# Designing an antibody Fv against a PepSY domain-containing protein

The target was a PepSY domain-containing protein from Bacillaceae, possibly a single domain of it. Its site spanned strands, loops and a few helical residues, mixing acidic side chains with hydrophobic ones.

Target sequence: MQIGTRIIYNPYTGYVLNNSLYQMEGALRDDLRPDKIEFIDLPYGYNENHFDTAIEYHVDVETKTIVVDAYIDPETGEIVYNNTAKP

Starting Fv: VH: EVQLVESGGALVQPGRSLRLSCAASGFTFSNYFMHWVRQAPGKGLEWVSGILRTSGKGGYADSVKGRFTISRDNAKNSLYLQVNSLRAEDTALYYCVKLFIGISYYGRAILYFDYWGQGTLVTVSS VL: DIVMTQFPLSLPVTPGEPASISCRSSQSLEKPGRPIYLDWYLQKPGQSPQLLIYLVSNRFSGVPDRFSGSGSGTDFTLKISRVEAEDVGVYYCMQLLGRPTFGQGTRLEIK

A model of the two together, with the target as the first chain:
Amino acid sequence: MQIGTRIIYNPYTGYVLNNSLYQMEGALRDDLRPDKIEFIDLPYGYNENHFDTAIEYHVDVETKTIVVDAYIDPETGEIVYNNTAKP
Amino acid sequence: EVQLVESGGALVQPGRSLRLSCAASGFTFSNYFMHWVRQAPGKGLEWVSGILRTSGKGGYADSVKGRFTISRDNAKNSLYLQVNSLRAEDTALYYCVKLFIGISYYGRAILYFDYWGQGTLVTVSS
Amino acid sequence: DIVMTQFPLSLPVTPGEPASISCRSSQSLEKPGRPIYLDWYLQKPGQSPQLLIYLVSNRFSGVPDRFSGSGSGTDFTLKISRVEAEDVGVYYCMQLLGRPTFGQGTRLEIK
Repeated sequence: MQIGTRIIYNPYTGYVLNNSLYQMEGALRDDLRPDKIEFIDLPYGYNENHFDTAIEYHVDVETKTIVVDAYIDPETGEIVYNNTAKP
Repeated sequence: EVQLVESGGALVQPGRSLRLSCAASGFTFSNYFMHWVRQAPGKGLEWVSGILRTSGKGGYADSVKGRFTISRDNAKNSLYLQVNSLRAEDTALYYCVKLFIGISYYGRAILYFDYWGQGTLVTVSS
Repeated sequence: DIVMTQFPLSLPVTPGEPASISCRSSQSLEKPGRPIYLDWYLQKPGQSPQLLIYLVSNRFSGVPDRFSGSGSGTDFTLKISRVEAEDVGVYYCMQLLGRPTFGQGTRLEIK
């Protein structure tokens, strides 16, 4: 049985709490400790199919979908930050 | 335990080609961008090429663009560098390098080269 | 490409004394609200490079606290508060805002 990936996130900000977070040093600040958490489940193999260029992402708390905030431009090698602000 | 093991370096004449390989183990290879970095004898580090996770698209330093081709086989946990039209200035120890990617509590990417292989030596001499 | 310039290129030090290595980028590495992707590597004699400092000032796991990093904009510094014999090698700064580029290296030697 193949099991996908559960993304645990702060439901107020959309910031991911569990994926690759264990690499940071220092104390967790109080403003990073929500009084609740939520999650979405991604299908098995999602990262292989959808994160080719991505380096930074969050969960859109309204739609409960992954939003890529930064990626590496394959042609230039530069980090490109997405403008996620709505007009 | 993360391991990166390069092979395929040799002594060759100018204008020849080689295929460098890097066997990866100890991590989920397809999740990571991979890179080649080289070091000419007695010189500093020079980035050569990097490759995306799955599409096979890569970027290249200007000094090698058009002559070198980076590729990967995620099923075999292997990274490759096809080095064509070799010149004396391509003489170097070629490192396979893993780019670590994490996300901070603030939702920001954390990037660094966390593991380097031992290198494979390419010598271009007439 | 972003050019990284280190100085000094050669740094003889007496054991127990402090050392300081500077790195300057050809353009600012800062983006508003984003991390500064400036890392420091040490290559000991006969070894592959190893990470010391990431994101300007964060020590990698196992790196002694005598190593510290600082800087902003285009100017960055690696400091060693008390040099030990095991610190000998070549130090490189590197940026990841664009295509990875390294400084020329600073060779630290015991005199």

All structures and binding outcomes here were computed from models, not measured. Numbering is sequential along each chain and follows no antibody scheme.

## 1. Heavy-chain L52M

With heavy-chain L52M, the complex was predicted to form more readily. In CDR-H2, both leucine and methionine lay against target Asp52, Thr53 and Pro74, so the local contacts did not explain the gain. Elsewhere, heavy-chain Ile103 acquired a backbone hydrogen bond with target Gln23, which may have helped. This variant became the running best.

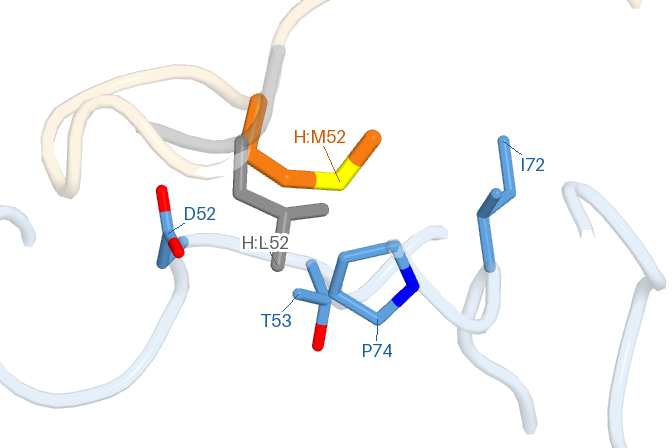
Heavy-chain L52M is shown with the old side chain in gray, the new one in orange, and target Asp52, Thr53, Ile72 and Pro74 in blue. Throughout, dashed lines are the polar contacts of just the one model drawn; a bond that most other predictions lack is treated as absent in the text.

## 2. Heavy-chain Y105E

Predicted affinity with heavy-chain Y105E was essentially unaltered. The CDR-H3 tyrosine had only grazed the target loop from Glu25 to Arg29, whereas glutamate settled against it and formed hydrogen bonds involving the backbone. Those bonds may merely have repaid the cost of stripping water from a charged group. The substitution was dropped.

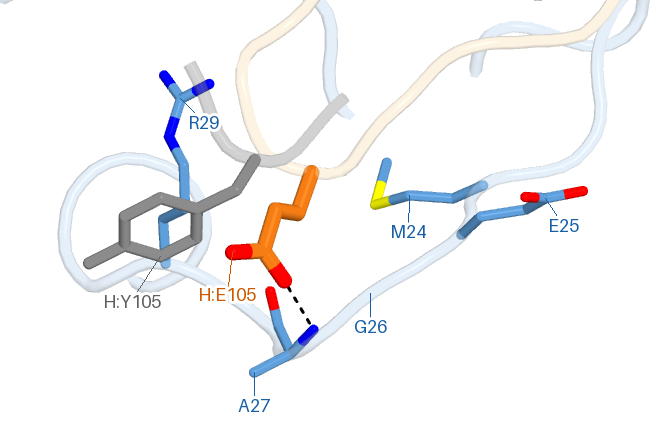
Heavy-chain Y105E is shown with target Glu25, Gly26, Ala27 and Arg29.

## 3. Heavy-chain T54N/G102F and light-chain R99N

For heavy-chain T54N/G102F with light-chain R99N, the computed change in binding was negligible. Heavy-chain Asn54 lacked threonine's side-chain hydrogen bonds to target Glu48 and Asp52, while heavy-chain Phe102 added packing against target Asn19, Ser20 and Tyr22. Light-chain Asn99 bonded to the backbone of target Thr76 and Gly77, which arginine had only skimmed. Gains and losses may have cancelled, and none of these substitutions was kept.

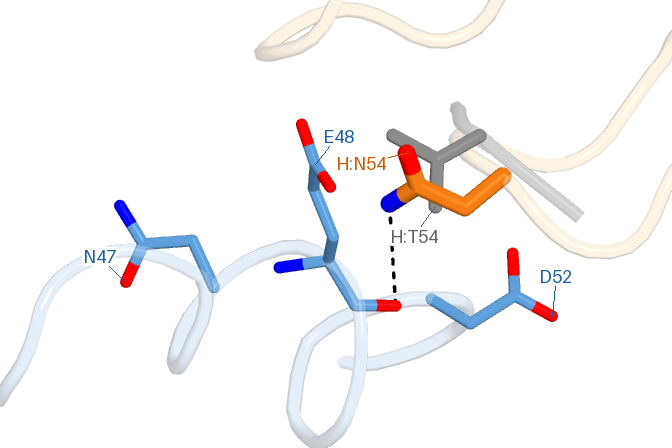
Heavy-chain T54N is shown with target Asn47, Glu48 and Asp52.

## 4. Heavy-chain G58I

Once heavy-chain G58I was introduced, the Fv became a weaker binder in the model. The CDR-H2 glycine had scarcely reached target Pro74. Isoleucine met target Ile72, but heavy-chain Ser55 lost its hydrogen bonds to target Asp52, and heavy-chain Lys57 left target Pro74. The branched side chain probably disturbed the loop's fit, and glycine was retained.

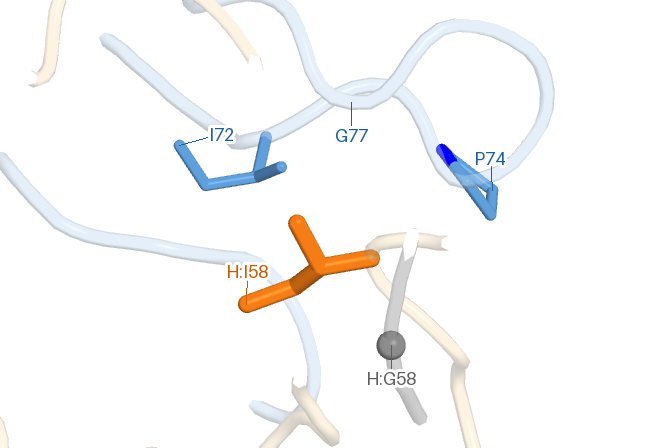
Heavy-chain G58I is shown with target Ile72, Pro74 and Gly77.

## 5. Heavy-chain Y105Q

Relative to the running best, heavy-chain Y105Q was expected to bind about the same. Like glutamate, glutamine replaced tyrosine's glancing contact with a closer fit along target Glu25, Gly26, Ala27 and Arg29. Since the neutral amide did no better, charge alone seemed not to be the limitation. Tyrosine stayed.

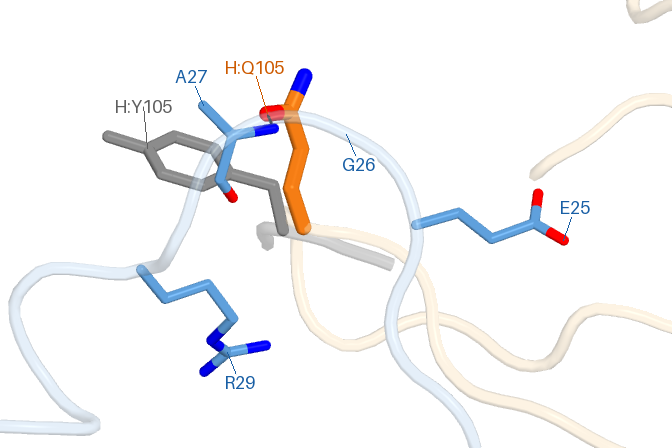
Heavy-chain Y105Q is shown with target Glu25, Gly26, Ala27 and Arg29.

## 6. Heavy-chain Y112R

The heavy-chain Y112R substitution greatly enhanced predicted affinity. In CDR-H3, tyrosine's hydrogen bond to target Glu25 gave way to a salt bridge. Pairing a positive guanidinium group with that carboxylate plausibly drove the gain, perhaps helped by new packing of heavy-chain Ile103 against target Tyr57 and heavy-chain Tyr105 against target Leu17. Although heavy-chain Arg108 lost its salt bridge to target Glu56, this variant became the running best.

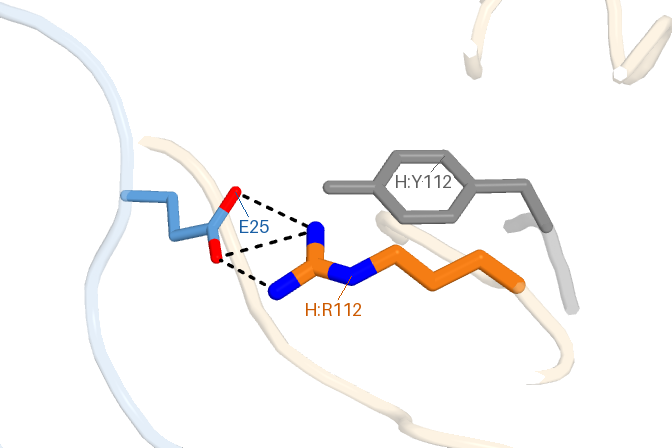
Heavy-chain Y112R is shown with target Glu25.

## 7. Heavy-chain M52I

With heavy-chain M52I, the complex was predicted to form about as readily. Isoleucine covered target Asp52, Thr53 and Pro74 just as methionine had, although neighbouring binder residues lost some hydrogen bonds to target Asp52. This patch apparently accepted either hydrophobic side chain, and methionine was kept.

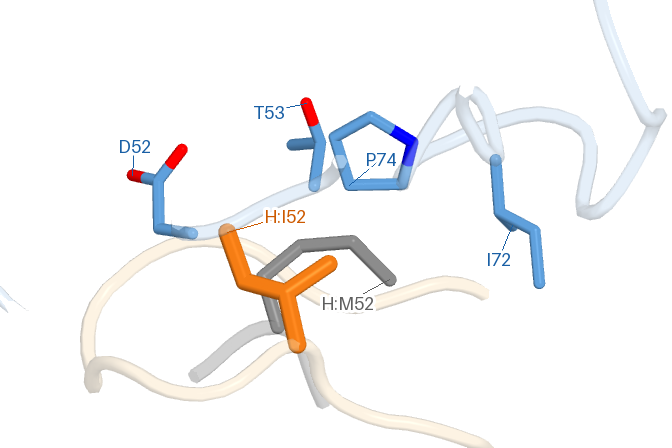
Heavy-chain M52I is shown with target Asp52, Thr53, Ile72 and Pro74.

## 8. Heavy-chain N31H/I103L/Y106G

Predicted affinity with heavy-chain N31H/I103L/Y106G improved. In CDR-H1, histidine exchanged asparagine's hydrogen bond to target Asn47 for one to target Glu48 and rested against both. In CDR-H3, Leu103 kept isoleucine's contacts and also reached target Val16 and Glu56, while Gly106 gave up tyrosine's hold on target Leu28, Arg29 and Leu32. The salt bridge from heavy-chain Arg108 also returned. No single substitution could be credited, and all three entered the running best.

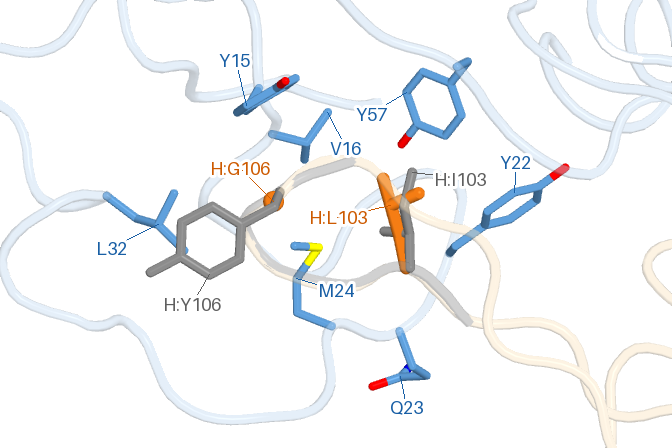
Heavy-chain I103L/Y106G is shown with target Tyr15, Val16, Tyr22, Met24, Leu32 and Tyr57.

## 9. Heavy-chain G106K

For heavy-chain G106K, computed binding showed no clear change. Lysine leaned on target Leu32, which glycine had hardly reached, but brought a positive charge close to target Arg29. Repulsion may have offset the packing, or the packing may have been worth little. Glycine remained.

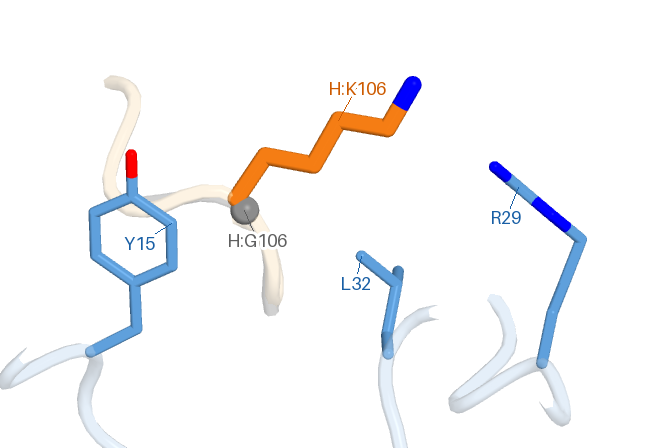
Heavy-chain G106K is shown with target Tyr15, Arg29 and Leu32.

## 10. Heavy-chain T54E/Y105G and light-chain Y37I

Once heavy-chain T54E/Y105G and light-chain Y37I were introduced, the Fv was predicted to be a much weaker binder. Heavy-chain Glu54 lacked threonine's side-chain hydrogen bond to target Asp52 and placed an acid in an acidic region. Heavy-chain Gly105 bonded to the backbone of target Glu25 but removed a ring that by then covered target Leu17, Met24 and Gly26 to Leu28. In CDR-L1, Ile37 lost most of tyrosine's contact with target Ile79. Any of these could have contributed, and all were discarded.

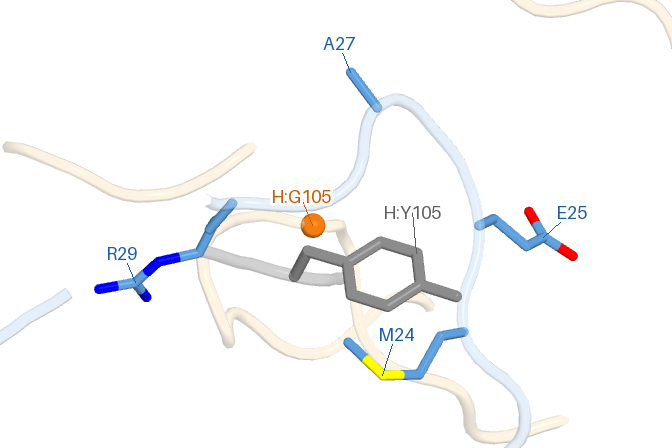
Heavy-chain Y105G is shown with target Met24, Glu25, Ala27 and Arg29, with the old binder laid onto the new pose.

## 11. Heavy-chain A109P

Relative to the running best, heavy-chain A109P was expected to bind far worse. Proline preserved alanine's packing against target Ile55 and Glu56, but the backbone hydrogen bond from this CDR-H3 position to Glu56 disappeared. Proline has no amide hydrogen to donate and restricts loop shape, which likely explained the damage. Heavy-chain Ser30 and His31 also lost their hydrogen bonds to target Glu48. Alanine was retained.

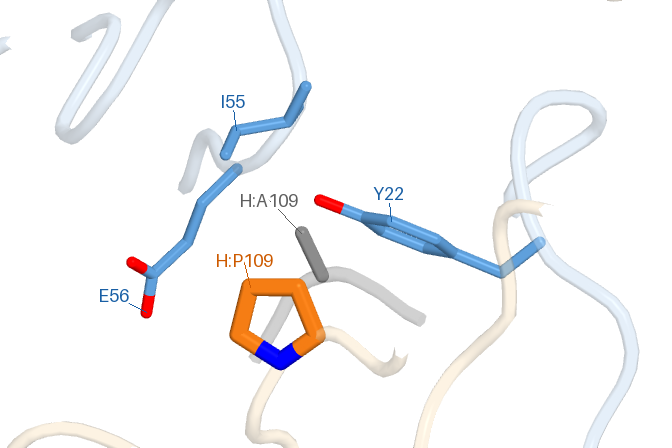
Heavy-chain A109P is shown with target Tyr22, Ile55 and Glu56.

## 12. Light-chain R34M

The light-chain R34M substitution was roughly neutral for predicted affinity. Methionine maintained the CDR-L1 contact with target Tyr81 but could not reproduce arginine's salt bridge to target Glu56. That bridge seemed dispensable, perhaps because heavy-chain Arg108 paired with the same carboxylate. The running best was unchanged.

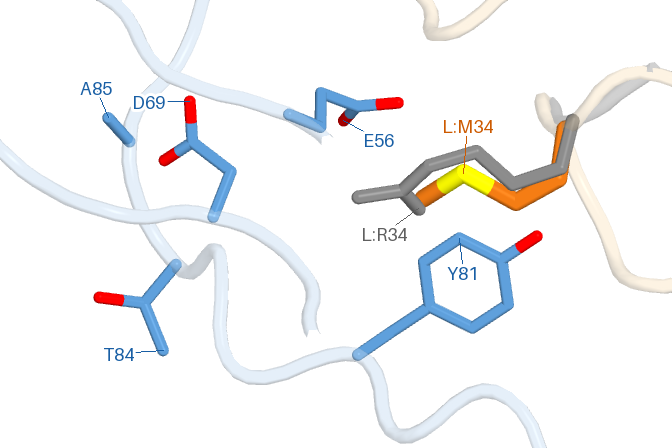
Light-chain R34M is shown with target Glu56, Asp69 and Tyr81.

## 13. Heavy-chain G59I/R108E and light-chain G98Y

With heavy-chain G59I/R108E and light-chain G98Y, the complex was predicted to form about as readily. Where the glycines had made little contact, heavy-chain Ile59 met target Pro74 and Gly77, and light-chain Tyr98 met target Glu78. Reversing the charge at heavy-chain position 108 broke its salt bridge to target Glu56. These effects may have balanced or each been small, and none of the substitutions was carried forward.

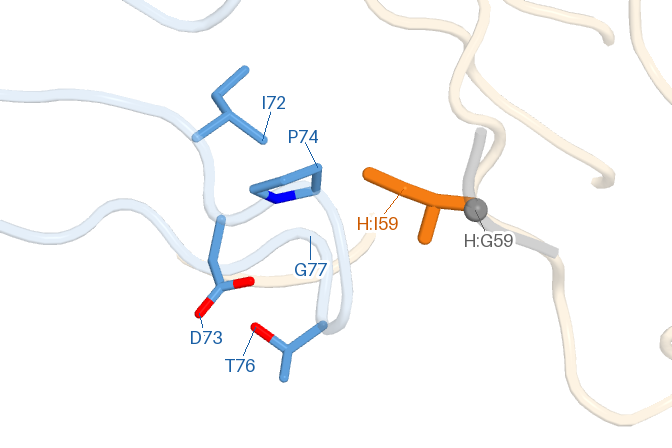
Heavy-chain G59I is shown with target Ile72, Pro74 and Gly77.

## 14. Heavy-chain M52H/S104K and light-chain R34H

Predicted affinity with heavy-chain M52H/S104K and light-chain R34H was severely compromised. Heavy-chain His52 gained a hydrogen bond to target Asp52 but lost methionine's contact with target Pro74. Heavy-chain Lys104, like serine, hardly engaged the target, and light-chain His34 lacked the salt bridge that variant 12 had suggested was expendable. As in variants 10 and 11, CDR-H1 lost contacts with target Asn47 and Glu48, hinting at a wider shift in fit. The cause could not be isolated, and the set was discarded.

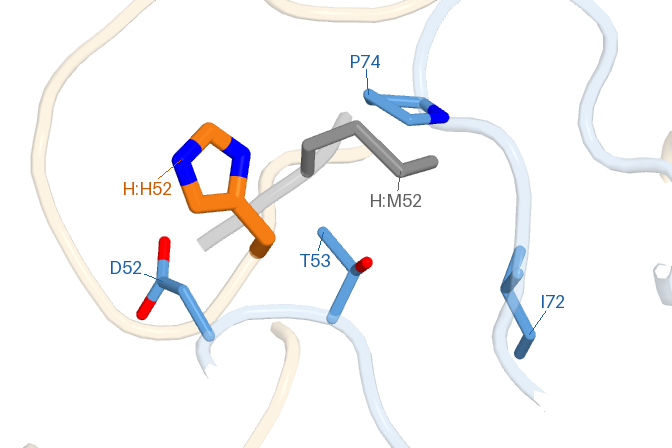
Heavy-chain M52H is shown with target Asp52, Thr53, Ile72 and Pro74.

## 15. Heavy-chain G106A

For heavy-chain G106A, the computed change in binding was negligible. Alanine's methyl group firmed up the faint contact with target Leu32 without introducing lysine's charge. This suggested that packing there added little, and glycine stayed.

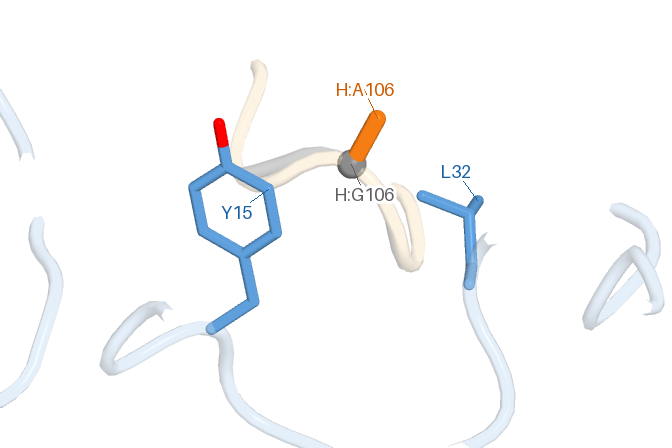
Heavy-chain G106A is shown with target Tyr15 and Leu32.

## What this target wants from a binder

The overall best was variant 8, carrying heavy-chain N31H/L52M/I103L/Y106G/Y112R. It was predicted to bind far better than the starting Fv, and its interface was modelled with confidence.

Final Fv: VH: EVQLVESGGALVQPGRSLRLSCAASGFTFSHYFMHWVRQAPGKGLEWVSGIMRTSGKGGYADSVKGRFTISRDNAKNSLYLQVNSLRAEDTALYYCVKLFIGLSYGGRAILRFDYWGQGTLVTVSS VL: DIVMTQFPLSLPVTPGEPASISCRSSQSLEKPGRPIYLDWYLQKPGQSPQLLIYLVSNRFSGVPDRFSGSGSGTDFTLKISRVEAEDVGVYYCMQLLGRPTFGQGTRLEIK

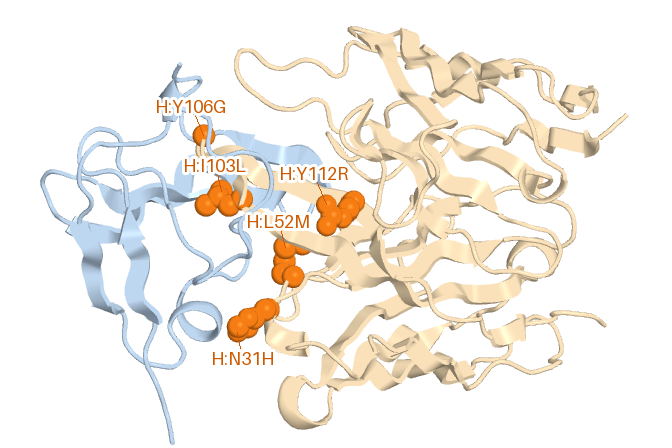
The final complex is shown with the target in pale blue, the binder in pale orange and the side chains that differ from the start as orange spheres.

The predictions most clearly favored arginine at heavy-chain position 112, opposite target Glu25. The favored CDR-H3 also set aliphatic Leu103 among target Val16, Tyr22, Met24 and Tyr57, laid Tyr105 over the adjoining loop, and kept the backbone of Ala109 bonded to target Glu56. In CDR-H2, the models preferred methionine or isoleucine at position 52 against target Pro74, with small hydroxyl-bearing residues at 54 and 55 bonding to target Asp52. Heavy-chain Ser30 and His31 supplied hydrogen bonds to target Glu48, and light-chain Tyr37 covered target Ile79, although none of these was tested alone.

The predictions argued against proline at heavy-chain position 109 and isoleucine at 58, and, less certainly, against an acid at 54, glycine at 105 or histidine at 52. Extra contacts alone often brought no predicted benefit, so the models favored pairing charge with target Glu25 while preserving the loops' existing fit.